This site on the target, L-2-amino-thiazoline-4-carboxylic acid hydrolase from Heliobacteriaceae, poses a mixed chemical problem. Its helices offer greasy side chains (L13, L16, L70, P76) close to charged and polar ones (R17, R79, Q80). Beside them runs a strand, M84 to M89, whose exposed backbone can take hydrogen bonds. A binder has to cover the greasy parts without leaving the charges unanswered. Everything called a binding effect on this page was computed, as were the structures; none of it was measured.

Target sequence: MSSIQKNEGTISLETLRQAFEDRASWFYLLLEEAKERGYNAEAMARSAIYKYGVDKGKKLTSTDDLNEFLAQFATPVTRQVFKMSVTEMTEKQLIVEFHHCPLVKAWQERHGATIEETDKLCNWAVQGDYGLMSAFPDIEFIPEKRIGAGDSYCKMVFRRKKPPEA

The binder was a 70-residue, three-helix minibinder that met the site with its first and third helices. On helix 1, W13 lay against K83, M84, S85 and H99 of the target, and E17 formed a salt bridge with the target's R17. On helix 3, L47 and V50 covered the strand, D54 paired with R79, and F61 reached I11, L16 and Q80.

Starting binder, the first parent sequence: GKKRVRELQEELWDMMENGATIEEMREFYKKLKKSFAEARDQGIINLYRVLMQDFYDYLDFQGVDPKTLN

In silico complex, binder last:
Amino acid sequence: MSSIQKNEGTISLETLRQAFEDRASWFYLLLEEAKERGYNAEAMARSAIYKYGVDKGKKLTSTDDLNEFLAQFATPVTRQVFKMSVTEMTEKQLIVEFHHCPLVKAWQERHGATIEETDKLCNWAVQGDYGLMSAFPDIEFIPEKRIGAGDSYCKMVFRRKKPPEA
Amino acid sequence: GKKRVRELQEELWDMMENGATIEEMREFYKKLKKSFAEARDQGIINLYRVLMQDFYDYLDFQGVDPKTLN
């Protein structure tokens, strides 16, 4: 194996997306095992993913400035892997679109998940974003569209709850 | 306005998905800088700033110093 630094695929987008697909596959399989064993997979997933989000948020610096929030919310890796676009950035509102989701892709392609299943999985996975947002009490989070629900992209709206200071 | 920002966003996505040569990166950088410098609406300026950061992150991922593209 070559150690690849530039233009060689060590940093290839496909390689980065594979890691997210692997995580998604483990998540899927663990929840299937929970269902087979009679556990409440939904409650387990929602609780665990929320805690994961809270842990991520603890490493961030709270702010009510949407530019500062975005820089922490979407790492460079996340922006590329999920094919991010920002379609609004004002003092009061930030709109983020994600035009690729490796989680939904893995669920559908590796596990044959139906749109009904991916819709549920995305509803559970969004608890991680709510957990992260607990670190940002001055910013409201409103998920509006989901690839897992059949939309062509994911849309997330973030609104500042208080007027910006003069 | 927003249409131009979206066109450049799609070009960047294409470079990310399909790869780009140094010359293609340089030409994109030139177009992005020009469009950004021409923007006057603050909302549009904010979008260009985000797009410029995304491009710099892409270059960093590729091990390319933006100074070599001027």

### L47F, Q53M

This design changed two helix 3 positions, L47 over the strand and Q53 near R79. As a result of L47F and Q53M, predicted affinity toward the target was lost, by a large margin, and the parent sequence was kept. In the parent, L47 packed against V86, T87 and E88, while Q53 only grazed R79. The model gave no trustworthy placement for the new complex, so its contacts cannot be read. The bulkier ring at 47 may have fitted the strand poorly, but the pair was not separated.

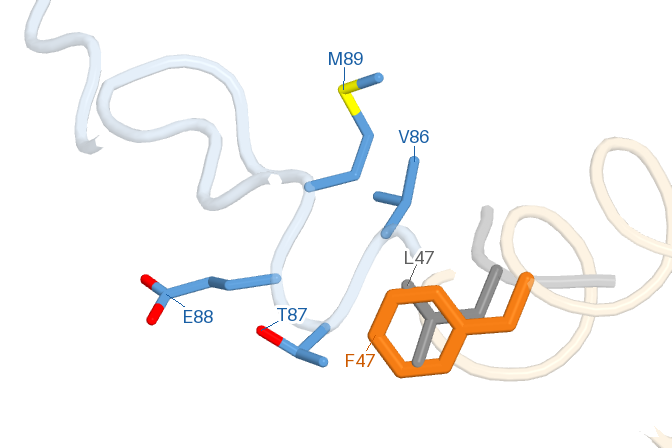
L47F on the binder, old side chain gray and new one orange, with target residues V86, T87, E88 and M89 in blue. Throughout, dashed lines are the polar contacts of just the one model drawn; only those that persist from model to model count as bonds in the text.

### K2M, Q9N, M16F

Three helix 1 positions changed together. In the K2M, Q9N, M16F variant, the binder's predicted hold on the target was much weaker, and the parent sequence stayed. M2 settled against T87, which K2 had only brushed, and F16 still packed on Q80 as M16 had. The visible loss was at position 9, where Q9 had packed on S85 and N9 made only light contact with M84 and S85. The shorter side chain probably reached less well, though this may not account for the whole drop.

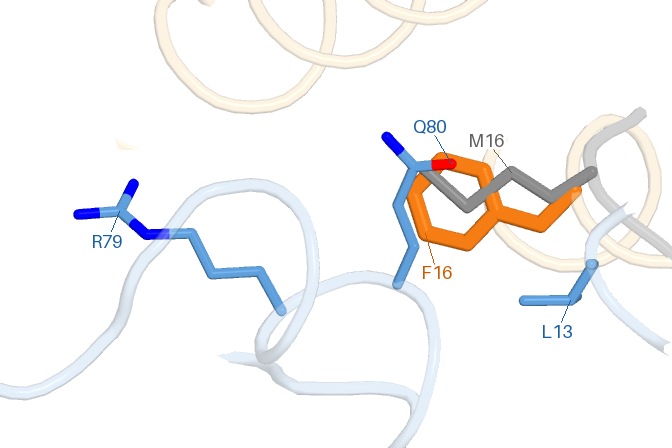
M16F on the binder, with target residues L13, R79 and Q80.

### R6H, Q53L

R6 sat on helix 1 near E97 and H99 of the target; Q53 was on helix 3. Predicted binding by the R6H, Q53L variant trailed that of the parent sequence, which was retained. R6 had touched E97 and H99 lightly, and H6 made no lasting contact with the target. L53 grazed R79 just as Q53 had. A likely reason is the loss of a positive charge near the acidic E97.

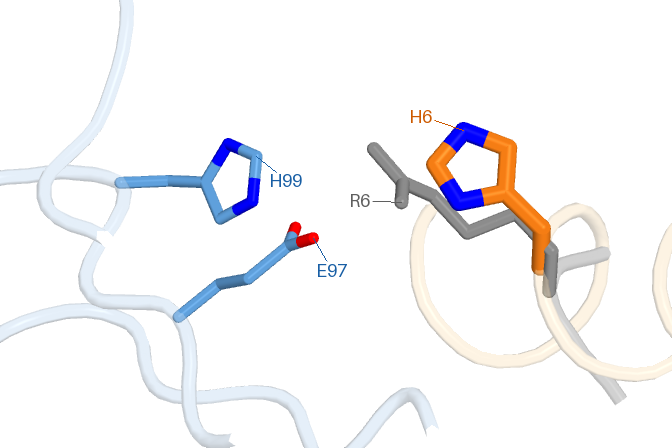
R6H on the binder, beside target residues E97 and H99.

### K2H, R49W

This design altered K2 at the start of helix 1 and R49 on helix 3, which had no steady contact with the target. What K2H and R49W did, basically, was leave predicted binding about as it was, and the parent sequence was not replaced. H2 kept the light touch on T87. W49 reached N67 of the target, while F61 lost its contact with I11. The small gain and small loss may have offset each other.

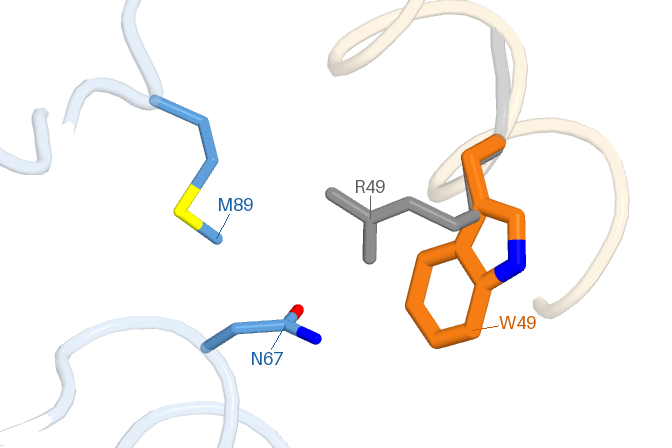
R49W on the binder, with target residues N67 and M89.

### F61V, Q62D

Both substitutions fell near the end of helix 3. Variant F61V, Q62D on the binder; predicted affinity decreased relative to the parent sequence, which was kept. F61 had covered I11, L16 and Q80, whereas V61 held only Q80. Position 62 made slight contact either way, moving from N7 to T10. Valine was probably too small to fill the greasy space around I11 and L16.

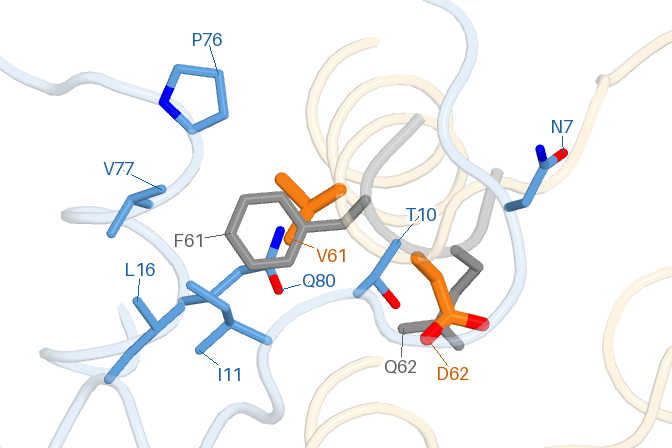
F61V and Q62D on the binder, with target residues N7, T10, I11, L16, P76, V77 and Q80.

### Q9M, R49K

Here Q9 on helix 1 and R49 on helix 3 were changed. Q9M, R49K: a worse binder, by prediction, so the parent sequence stood. M9 touched M84 and S85 only lightly where Q9 had packed on S85, and the neighboring W13 lost its packing on M84. Position 49 had no steady contact before or after. Methionine matches glutamine in length but lacks its polar end, which may have suited S85 less.

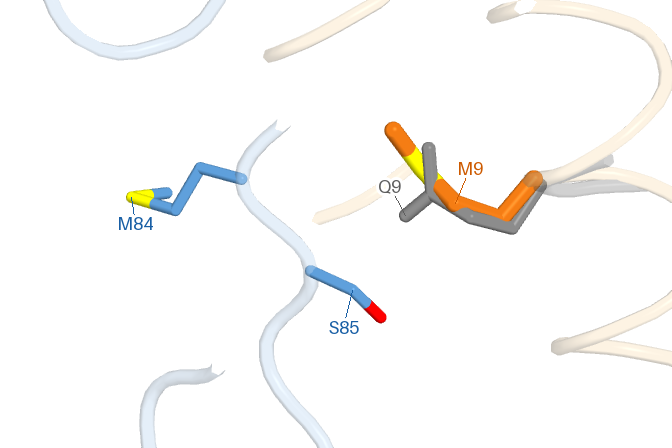
Q9M on the binder, facing target residues M84 and S85.

### D54S, F61M

Both positions were on helix 3, D54 by R79 and F61 by the greasy patch. As a result of D54S and F61M, predicted affinity toward the target was gained, and this design became the new parent sequence. D54 gave up its salt bridge, leaving S54 with light contacts to R79 and M84. M61 kept L16 and Q80, lost I11, and hydrogen-bonded to T10 through its backbone; the backbone of D57 did the same with Q80. These new bonds may have outweighed the lost salt bridge, but the two substitutions were never tested apart.

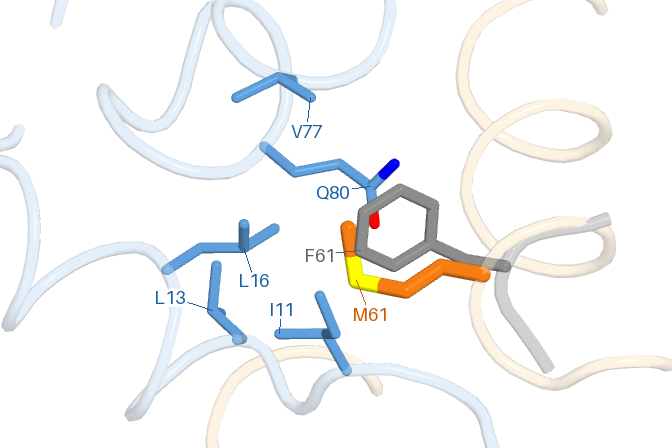
F61M on the binder, with target residues I11, L13, L16, V77 and Q80.

### R6T, E17Q, S54Y

Two substitutions removed charges from helix 1, and the third put a large aromatic residue on helix 3. In the R6T, E17Q, S54Y variant, the binder's predicted hold on the target was much weaker, and the parent sequence remained. T6 lost the light contact with E97 and H99. Q17 kept a hydrogen bond to the target's R17 but not the salt bridge. Y54 actually packed on R79 and M84, and M61 gained P76, while D57 lost its backbone bond to Q80. Losing two charges that faced opposite charges is a plausible cause.

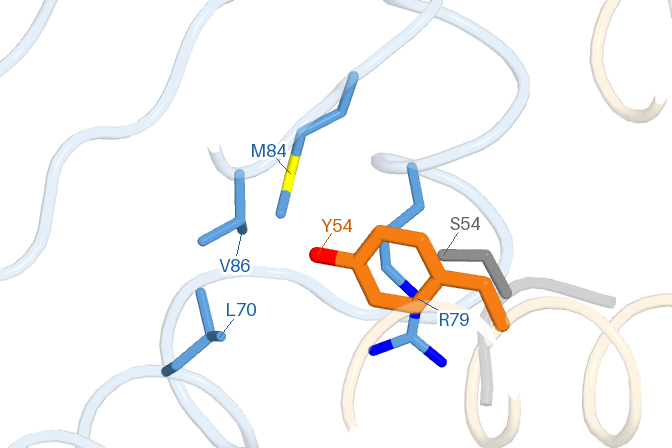
S54Y on the binder, with target residues L70, R79, M84 and V86.

### Q9M, G19D

Q9M returned, now with a change at G19 in the loop after helix 1. Predicted binding by the Q9M, G19D variant trailed that of the parent sequence, which was kept. M9 again touched M84 and S85 only lightly. D19 came near K6 of the target, an opposite charge, and M61 gained packing on P76. Neither made up the deficit, which probably lay at position 9, since Q9M had also accompanied a loss beside R49K.

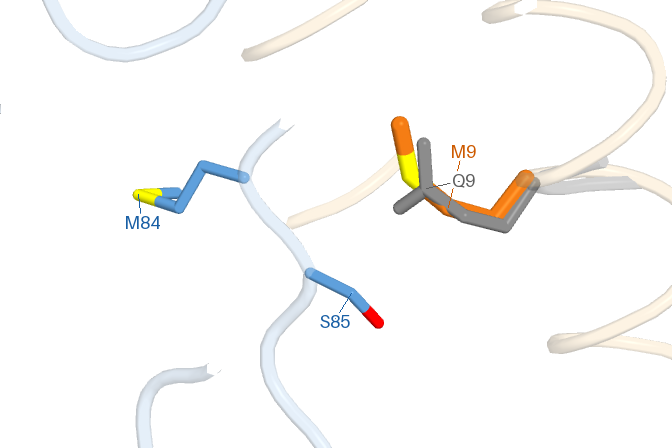
Q9M on the binder in its second setting, with target residues M84 and S85.

### M16Q, I44V

M16 faced L13 and Q80 from helix 1, and I44 on helix 3 had no steady contact with the target. What M16Q and I44V did, basically, was leave predicted binding about as it was; the parent sequence carried on. Q16 touched L13 and Q80 more lightly than M16 had, while the backbone of Q62 gained a hydrogen bond to N7. Glutamine may have been tolerated because Q80 is itself polar.

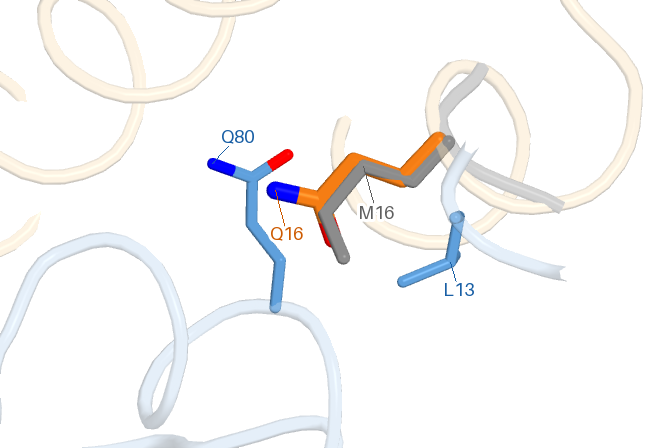
M16Q on the binder, with target residues L13 and Q80.

### L47N, M61V, Q62T

All three substitutions were on helix 3. Variant L47N, M61V, Q62T on the binder; predicted affinity decreased sharply relative to the parent sequence, which was retained. L47 had covered V86, T87 and E88, M61 had packed on L16 and Q80, and Q62 had lightly touched K6, N7 and T10. The model could not place this variant with confidence, so no new contacts can be described. Putting a polar residue against V86 may have contributed, but blame cannot be divided among the three.

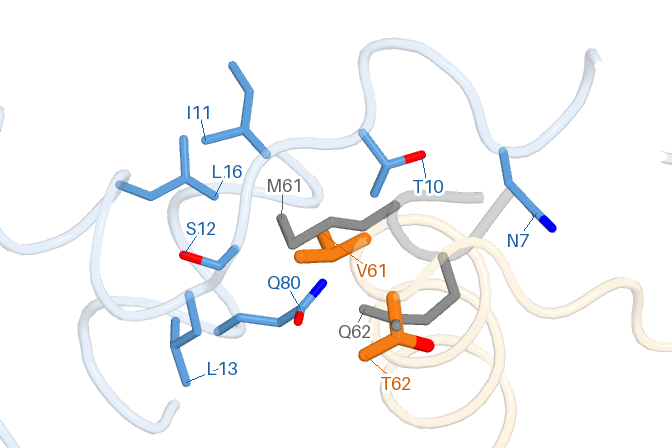
M61V and Q62T on the binder, with target residues N7, T10, I11, S12, L13, L16 and Q80.

### S35A, Y58W

S35 on helix 2 was away from the target, while Y58 on helix 3 brushed Q80. S35A, Y58W: no real change in predicted binding, and the parent sequence was kept. W58 packed on Q80 more fully than Y58 had, and M61 gained P76, but D57 lost its backbone hydrogen bond to Q80. The larger ring's extra contact was perhaps paid for by that lost bond.

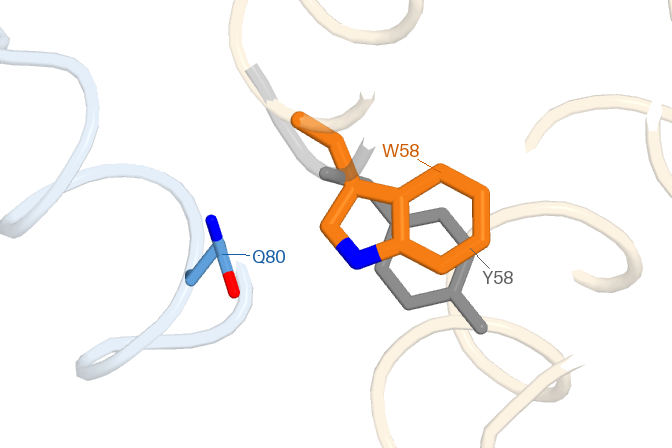
Y58W on the binder, against target residue Q80.

### K2D, L47M

These substitutions sat on different helices, both close to the target's strand. As a result of K2D and L47M, predicted affinity toward the target was lost, and the parent sequence stayed in place. D2 no longer touched T87. M47 kept V86 and T87 but let go of E88. Methionine is greasy like leucine but shaped differently, which may explain the partial loss of cover; how much each substitution cost is unknown.

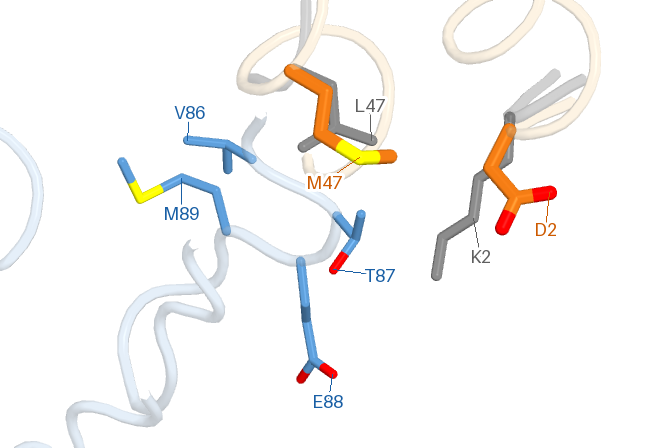
L47M and K2D on the binder, with target residues V86, T87, E88 and M89.

### M16Q, G43N

M16Q was tried again, this time with G43N at the start of helix 3. In the M16Q, G43N variant, the binder's predicted hold on the target was essentially unchanged, and the parent sequence was kept. Q16 again made lighter contact with L13 and Q80. The side chain of N43 gained a hydrogen bond to the backbone of M89, which may have balanced that loosening.

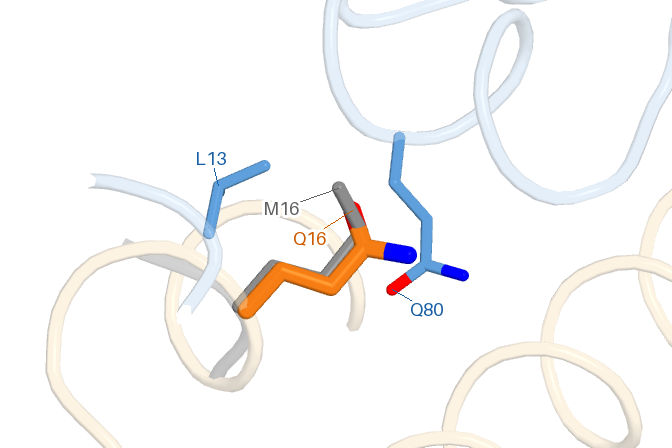
M16Q on the binder alongside G43N, with target residues L13 and Q80.

### K2L, E17D

Both substitutions were on helix 1. Predicted binding by the K2L, E17D variant trailed that of the parent sequence, which was not replaced. D17 kept the salt bridge with the target's R17 and added one with K83, and D57 gained packing on Q80. L2 lost only a light touch on T87. The contacts therefore do not explain the result.

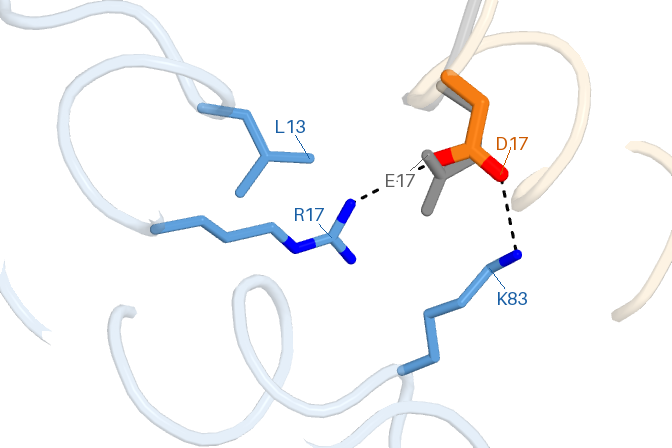
E17D on the binder, with target residues L13, R17 and K83.

### M16Q, Y56L, Y58W

This design joined M16Q and Y58W with Y56L, a helix 3 position without steady target contact. What M16Q, Y56L and Y58W did, basically, was boost predicted binding, and the design became the parent sequence. Q16 and W58 both packed on Q80, and M61 gained P76, while D57 lost its backbone bond to Q80. Fuller cover of Q80 may have helped. M16Q and Y58W had each been neutral in other pairings, so the gain may have come from Y56L or from the combination.

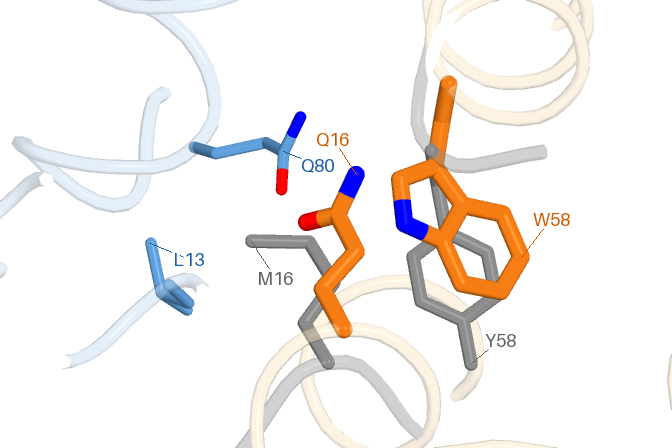
M16Q and Y58W on the binder, with target residues L13 and Q80.

The best design of the run was this last one, predicted to bind better than the starting binder. It carried M16Q, D54S, Y56L, Y58W and F61M.

Final binder: GKKRVRELQEELWDMQENGATIEEMREFYKKLKKSFAEARDQGIINLYRVLMQSFLDWLDMQGVDPKTLN

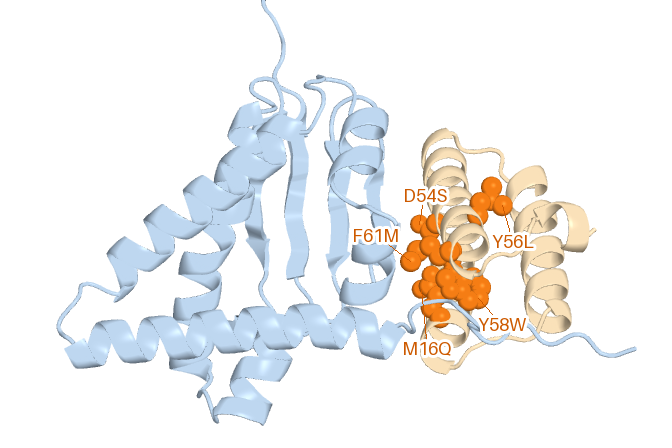
The whole final complex, target pale blue and binder pale orange, with the side chains that differ from the start shown as orange spheres.

### What this target wants from a binder

The predictions favored leucine at 47, over V86, T87 and E88. Phenylalanine, asparagine and methionine there all came with losses, though always beside other substitutions. Next to it, V50 covered L70 and V86, and N46 bonded to the backbone of M89; neither was varied.

On helix 1, the predictions favored glutamine at 9, long and polar, against S85. W13 stayed throughout as the broad anchor over K83 to S85 and H99. Glutamate at 17 answered the target's R17, and arginine at 6 lay near E97; replacing either accompanied a loss, even when aspartate kept the salt bridge. Lysine at 2 was best left alone or exchanged for histidine.

Around Q80, glutamine at 16 and tryptophan at 58 were acceptable and formed part of the best design. Position 61 wanted a long, greasy side chain: methionine was part of a gain, while valine appeared only in losses. Serine at 54 was compatible with better binding despite the lost salt bridge with R79, and in the final model it hydrogen-bonded to that residue.

The predictions advise against shrinking position 61, putting a polar residue at 47, or stripping charges that face R17 and E97. They also warn that added contact is not enough, since Y54 packed well in a design that fared much worse.